The binder covers a stretch of helix on the UPF0102 protein CS063_07290 from Eubacteriales, along with neighbouring strands and loops, a surface that mixes charged and nonpolar side chains. It is a 79-residue minibinder that meets the target with two helices.

Target sequence: MNKRELGNYYEELAVQYLKEKGYRILNKNFYCRFGEIDIIAEQNKTLVFVEVKYRQSSYFGYPCEAVNYKKRQRIGRTACFYLRQYYRYEVSCRFDIIEVLEGNIHHIESAF

Starting binder: DEELKRIRQESFDIFDALMQAAEPEGEREVREEARREGLSKEETKEDLDVLTKINFRVTHFAGIILNAILREIERRARQ

Here is the predicted structure of the unmutated complex.
């Protein structure tokens, strides 16, 4: 399985996890000229912008670094673009991270 | 119809310009202030996180305002 196929697999795991938790999935892999957002979902009238991270299961011990500043800015700008296109009124918003390690999900709500 | 299309495009162009213009300047100023005050990397990261939240909220509200103005212009054009 190449990197693209592996990434798609992990994103789908995250999507299924969110569906099982009662989230409504609005978009997958939303792109605009400001960046991209892996998953856009809704929970209890809150719009949830989700970054999916998959860590290697190897013995290399990568830092469990969240999303760096530049990536957070790109996600934020992309979210603003999405909100302007589709939401005309105030909506509660949240930025989450879903980490996938060896098939295990770690969902960090309000990560940034 | 052509005038409304142009006005809509201008509204989005303004929004795009706001997103592009303010953020790099704010980051630079936060980092320069951090250097001047001798802040740790952790303290600098906290300041940048606050800037990210402020930028998102301000940009989000600007988009809401621009959309409301555009809707009103479009409503009047259909009367």

All the structures and binding effects described here are computed by a prediction model, and none has been measured at the bench. Each trial makes one substitution in the running best and is compared with it.

Trial 1 changes binder phenylalanine 56 to aspartate, and the variant is predicted to bind much more weakly. Phe56, on the second helix, lies against target Gly76, Cys80, Leu83, Cys93 and Phe95. With aspartate there is no reliable model of the complex, probably because a small, charged group can neither fill this nonpolar patch nor shed its water cheaply.

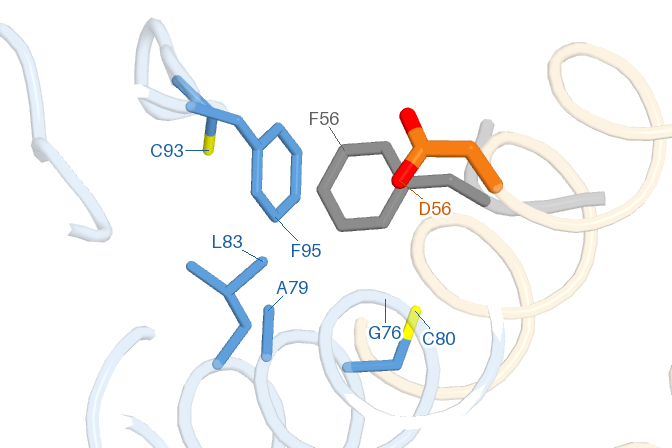
Phenylalanine 56 to aspartate, overlaid on the earlier pose near target Cys80, Leu83 and Phe95, with the old side chain gray, the new one orange and target residues blue. In every panel, a dashed line is a polar contact in that particular model; the discussion ignores those that don't recur across predictions.

Trial 2, aspartate 16 to histidine, also gives far weaker predicted binding. From the first helix, Asp16 forms a salt bridge with target Arg33 and rests on target Phe34. The histidine variant cannot be placed with confidence, which suggests that the negative charge matters beside this loop.

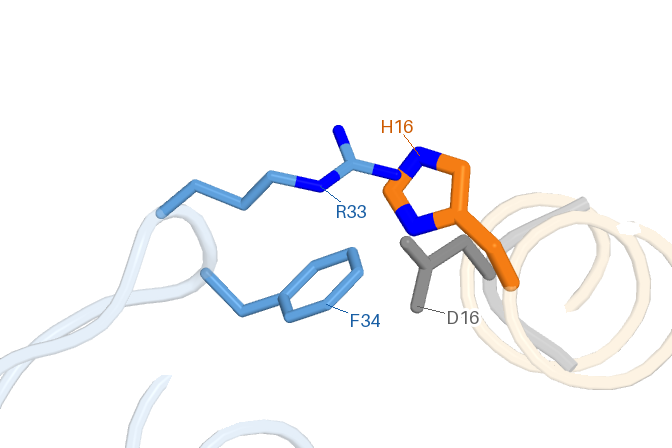
Aspartate 16 to histidine, overlaid on the earlier pose, with target Arg33 and Phe34.

In trial 3, arginine 71 to aspartate, the binder is predicted to bind more tightly. Arg71 holds its positive charge close to target Arg88, whereas Asp71 makes a salt bridge with it. Turning repulsion into attraction is the likely benefit, though binder Glu23 also gains a hydrogen bond to target Tyr69. This becomes the running best.

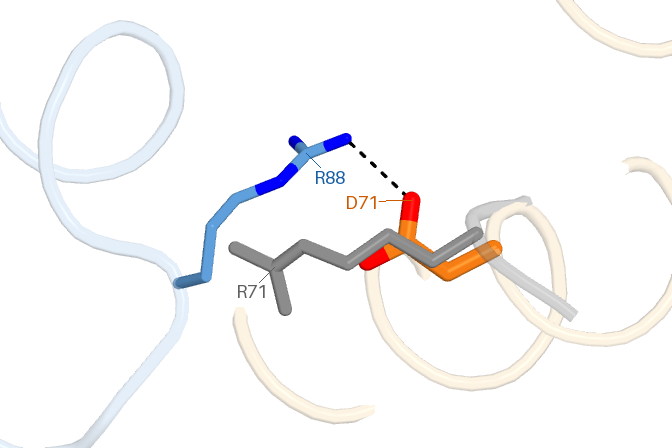
Arginine 71 to aspartate, beside target Arg88.

Trial 4 takes asparagine 67 to phenylalanine, and predicted binding weakens sharply. Asn67 hydrogen bonds to target Arg84, including its backbone, and to target Arg88. A bulky ring cannot supply those bonds, which may be why no dependable binding arrangement emerges.

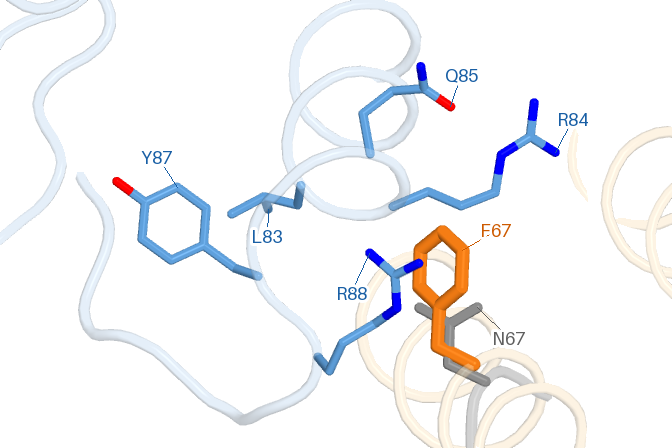
Asparagine 67 to phenylalanine, among target Leu83, Arg84 and Arg88.

With glutamate 27 to tyrosine, trial 5 is predicted to bind more weakly. Tyrosine keeps the contact with target Tyr69 and reaches target Gln73, but gives up a salt bridge to target Lys70. Binder Gln20 also leaves target Phe34, and binder Glu23 loses its bond to Tyr69. The added packing apparently fails to cover these losses.

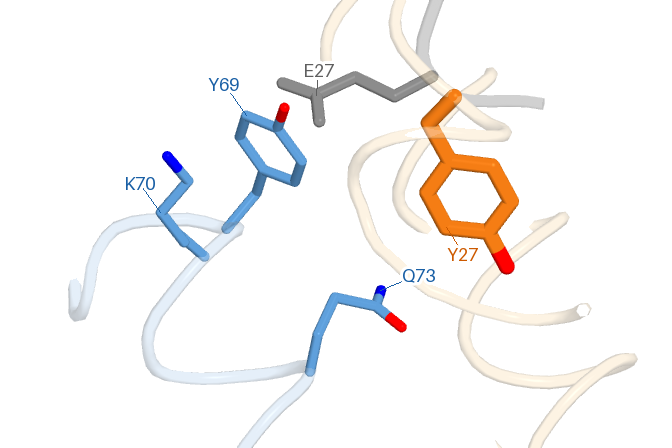
Glutamate 27 to tyrosine, with target Tyr69, Lys70 and Gln73.

Trial 6, arginine 31 to leucine, leaves predicted binding about the same. Neither side chain touches the target consistently, and the substitution is not kept. The bond from binder Glu23 to target Tyr69 disappears here too, hinting that it is worth little.

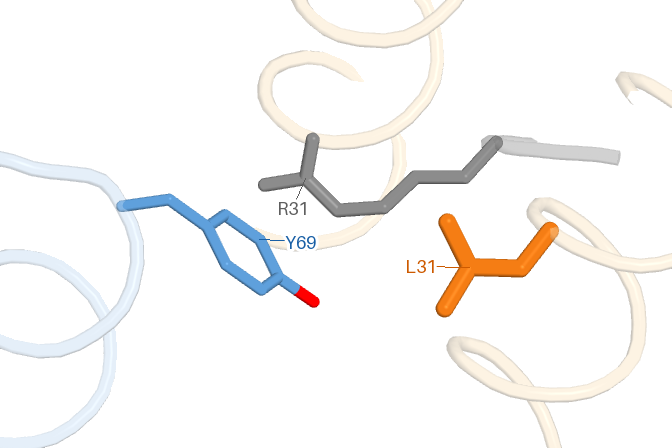
Arginine 31 to leucine, shown with target Tyr69.

Trial 7 changes isoleucine 64 to glutamate and is predicted to bind far more weakly. Ile64 sits against Tyr89 and Glu90 in a target loop. The variant has no trustworthy docked structure, but a plausible cause is that it trades nonpolar packing for a negative charge next to Glu90.

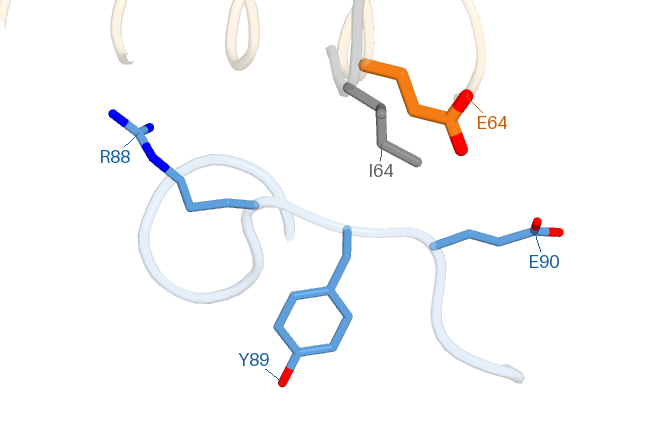
Isoleucine 64 to glutamate, overlaid on the earlier pose, with target Arg88, Tyr89 and Glu90.

Histidine 60 to leucine, in trial 8, is likewise predicted to bind much more weakly. His60 touches target Leu83, which would seem a comfortable neighbour for another leucine, yet the variant's placement becomes uncertain. The contacts do not explain this result.

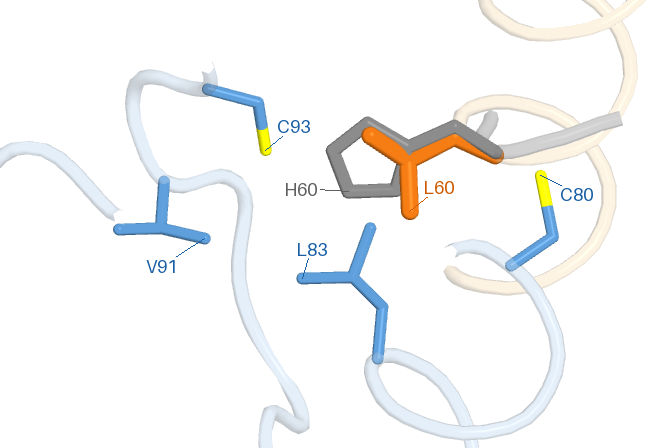
Histidine 60 to leucine, overlaid on the earlier pose, with target Cys80, Leu83, Val91 and Cys93.

Trial 9 turns leucine 48 to proline, with much weaker predicted binding. Leu48 leans on target Tyr69, and the proline variant yields no convincing complex. Proline lacks the backbone hydrogen that helical bonding uses, so it may distort the second helix as well as remove that contact.

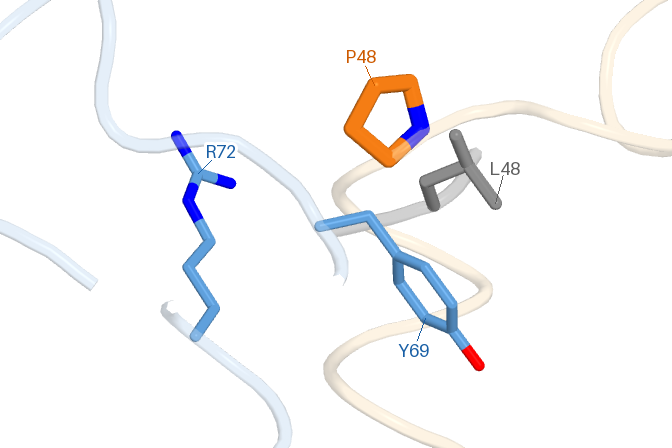
Leucine 48 to proline, near target Tyr69 and Arg72.

Trial 10 changes threonine 52 to phenylalanine, and the design is predicted to bind more tightly. In the running best, Thr52 offers a hydrogen bond to target Gln73. The ring instead settles against target Arg72, Gly76, Phe95 and Phe112, one helical turn from binder Phe56. Extending the buried nonpolar surface probably outweighs the lost bond. Phe52 is carried forward alongside Asp71.

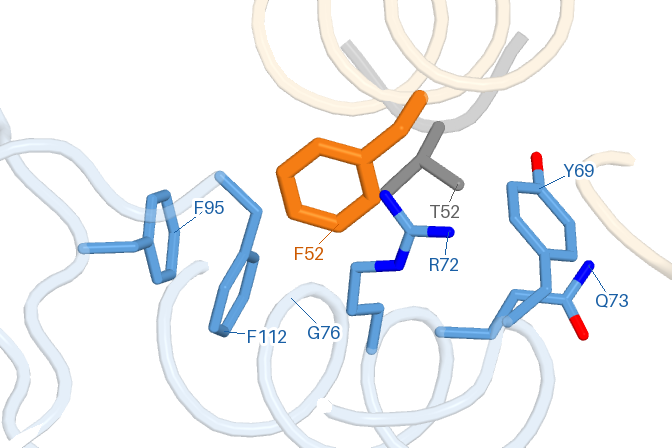
Threonine 52 to phenylalanine, among target Arg72, Gln73, Gly76, Phe95 and Phe112.

For trial 11, serine 11 to aspartate, the prediction is much weaker binding. Ser11 hydrogen bonds to target Arg84 through both backbone and side chain, and aspartate replaces this with a salt bridge. That sounds favorable, but contacts shift along the first helix. Binder Phe15 comes off target Cys80 and Arg84, binder Met19 leaves target Phe34, and binder Arg8 approaches the like charge of target Arg88. These costs may outweigh new contacts from binder Asp13 and Gln20 to target Arg33 and Arg77, respectively.

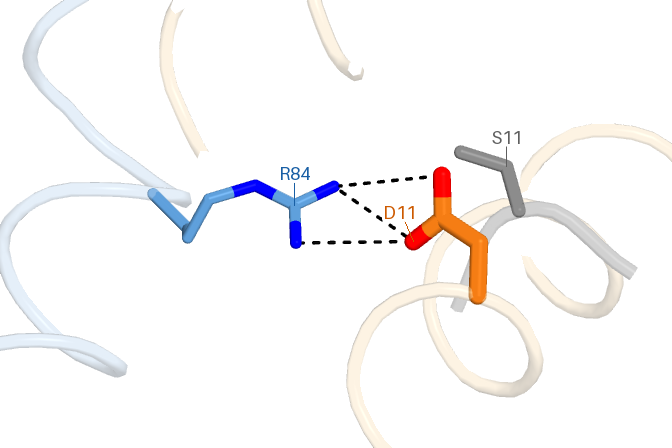
Serine 11 to aspartate, beside target Arg84.

Trial 12, proline 24 to aspartate, is predicted to bind more tightly. Neither residue has a lasting contact with the target, so the effect is presumably indirect, perhaps through a more regular first helix. Binder Asp13 gains a salt bridge to target Arg33, and binder Asp16 gains one to target Arg84. Meanwhile binder Ser11 loses its bonds to Arg84, binder Phe15 leaves target Cys80, and binder Arg8 nears target Arg88. Several of these shifts also occur in trial 11, so they cannot alone explain either result. Asp24 joins the running best.

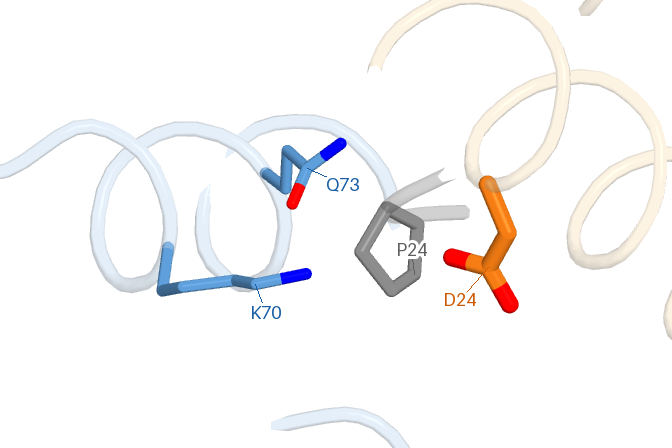
Proline 24 to aspartate, shown with target Lys70 and Gln73.

Trial 13 takes aspartate 71 to proline, and weaker binding is predicted. The salt bridge to target Arg88 goes, as does a contact between binder His60 and target Val91. This supports the value of an acid here, although proline may also disturb the helix.

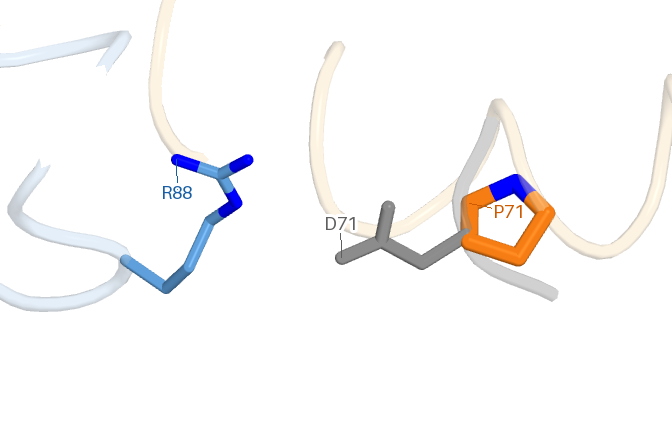
Aspartate 71 to proline, with target Arg88.

Predicted binding is essentially unchanged in trial 14, glutamine 20 to methionine. Gln20 touches and hydrogen bonds to target Arg77. Methionine loses the bond but lies against both Arg77 and target Phe34, while binder Asp24 picks up a salt bridge to Arg77. The exchange seems even, and glutamine stays.

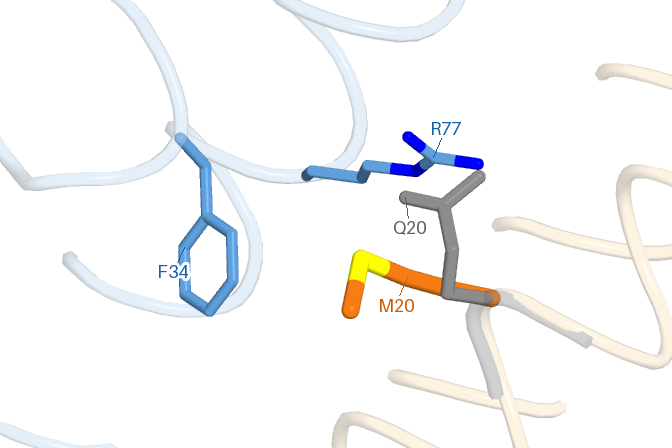
Glutamine 20 to methionine, with target Phe34 and Arg77.

Trial 15, phenylalanine 15 to asparagine, is predicted to bind about as tightly as the running best. By now Phe15 only grazes target Arg84, and asparagine makes no regular contact, so there is probably little to lose. The substitution is not adopted.

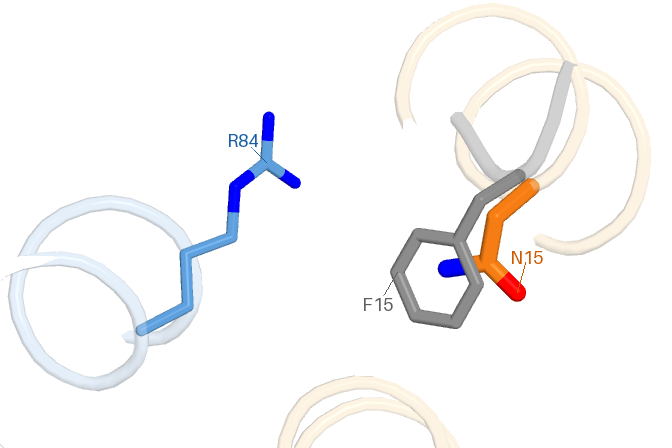
Phenylalanine 15 to asparagine, near target Arg84.

In trial 16, asparagine 67 to glutamate, the variant is predicted to bind more weakly. Glutamate forms a salt bridge with target Arg88 but loses the hydrogen bond to the backbone of target Arg84. Binder His60 swaps its contact with target Val91 for a bond to the backbone of target Tyr89, and binder Ile64 leaves target Glu90. Neither glutamate nor phenylalanine can donate a side-chain hydrogen bond as asparagine does, which could account for both results here.

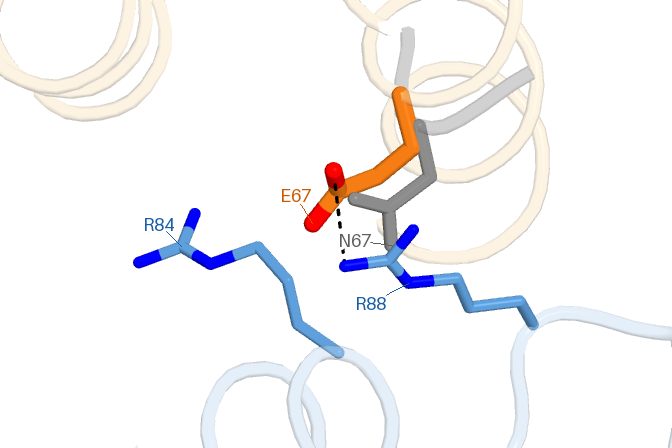
Asparagine 67 to glutamate, with target Arg84 and Arg88.

Trial 17 changes lysine 45 to glutamate, with no appreciable change in predicted binding. A like-charge pairing with target Arg72 becomes a salt bridge, much as in trial 3, and the contacts do not show why this reversal brings no gain. Lys45 remains.

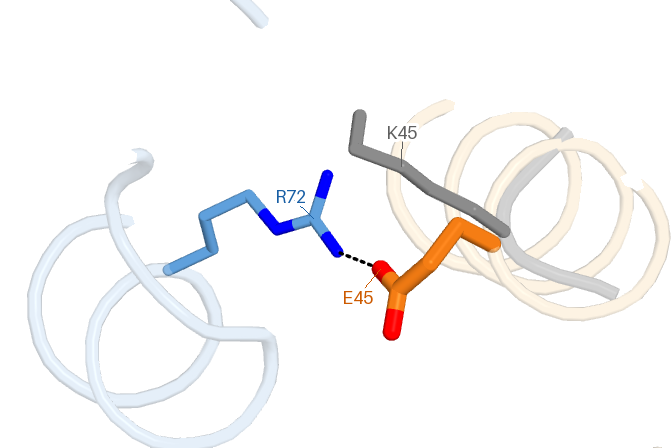
Lysine 45 to glutamate, beside target Arg72.

Trial 18, glutamine 20 to arginine, is also predicted to bind about equally well and is not kept. Arginine still rests on target Arg77, though it loses the hydrogen bond and brings a like charge close. Together with methionine, it suggests that this position accepts various long side chains.

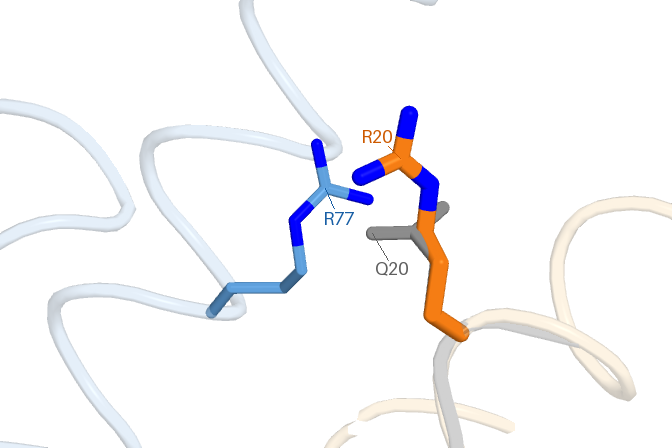
Glutamine 20 to arginine, beside target Arg77.

The best design overall comes from trial 12 and combines arginine 71 to aspartate, threonine 52 to phenylalanine and proline 24 to aspartate. It is predicted to bind much more tightly than the starting binder, with a confidently modelled interface.

Final binder: DEELKRIRQESFDIFDALMQAAEDEGEREVREEARREGLSKEETKEDLDVLFKINFRVTHFAGIILNAILDEIERRARQ

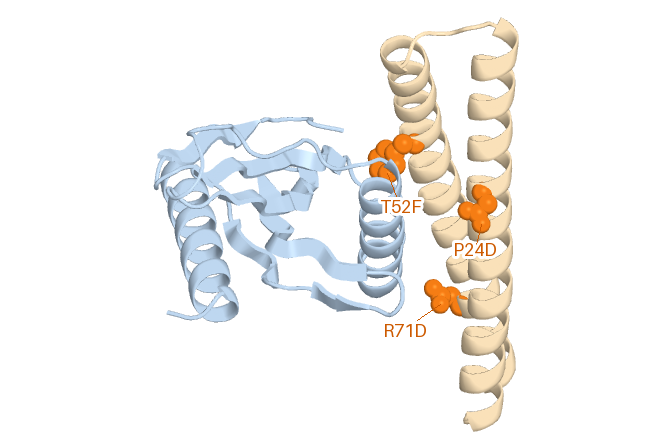
The final complex, with the target pale blue, the binder pale orange and the substituted side chains Asp24, Phe52 and Asp71 as orange spheres.

For this target, the predictions favor a nonpolar centre with well-placed acids around it. On the binder's second helix, that means aromatic rings at 52 and 56 over target Gly76 and Phe95, flanked by leucine at 48, histidine at 60 and isoleucine at 64. Asparagine is preferred at 67, where it reaches the backbone of target Arg84. Acids are favored at binder positions 16, 27 and 71, facing target Arg33, Lys70 and Arg88, and aspartate does better than proline at 24. Binder positions 15, 20, 31 and 45 tolerate the substitutions tried.

The predictions argue against prolines within the helices and acids at the packing positions 56 and 64. They also discourage trading established hydrogen bonds at 11 or 67 for a salt bridge: even on this arginine-rich surface, a new charge pair does not guarantee tighter predicted binding.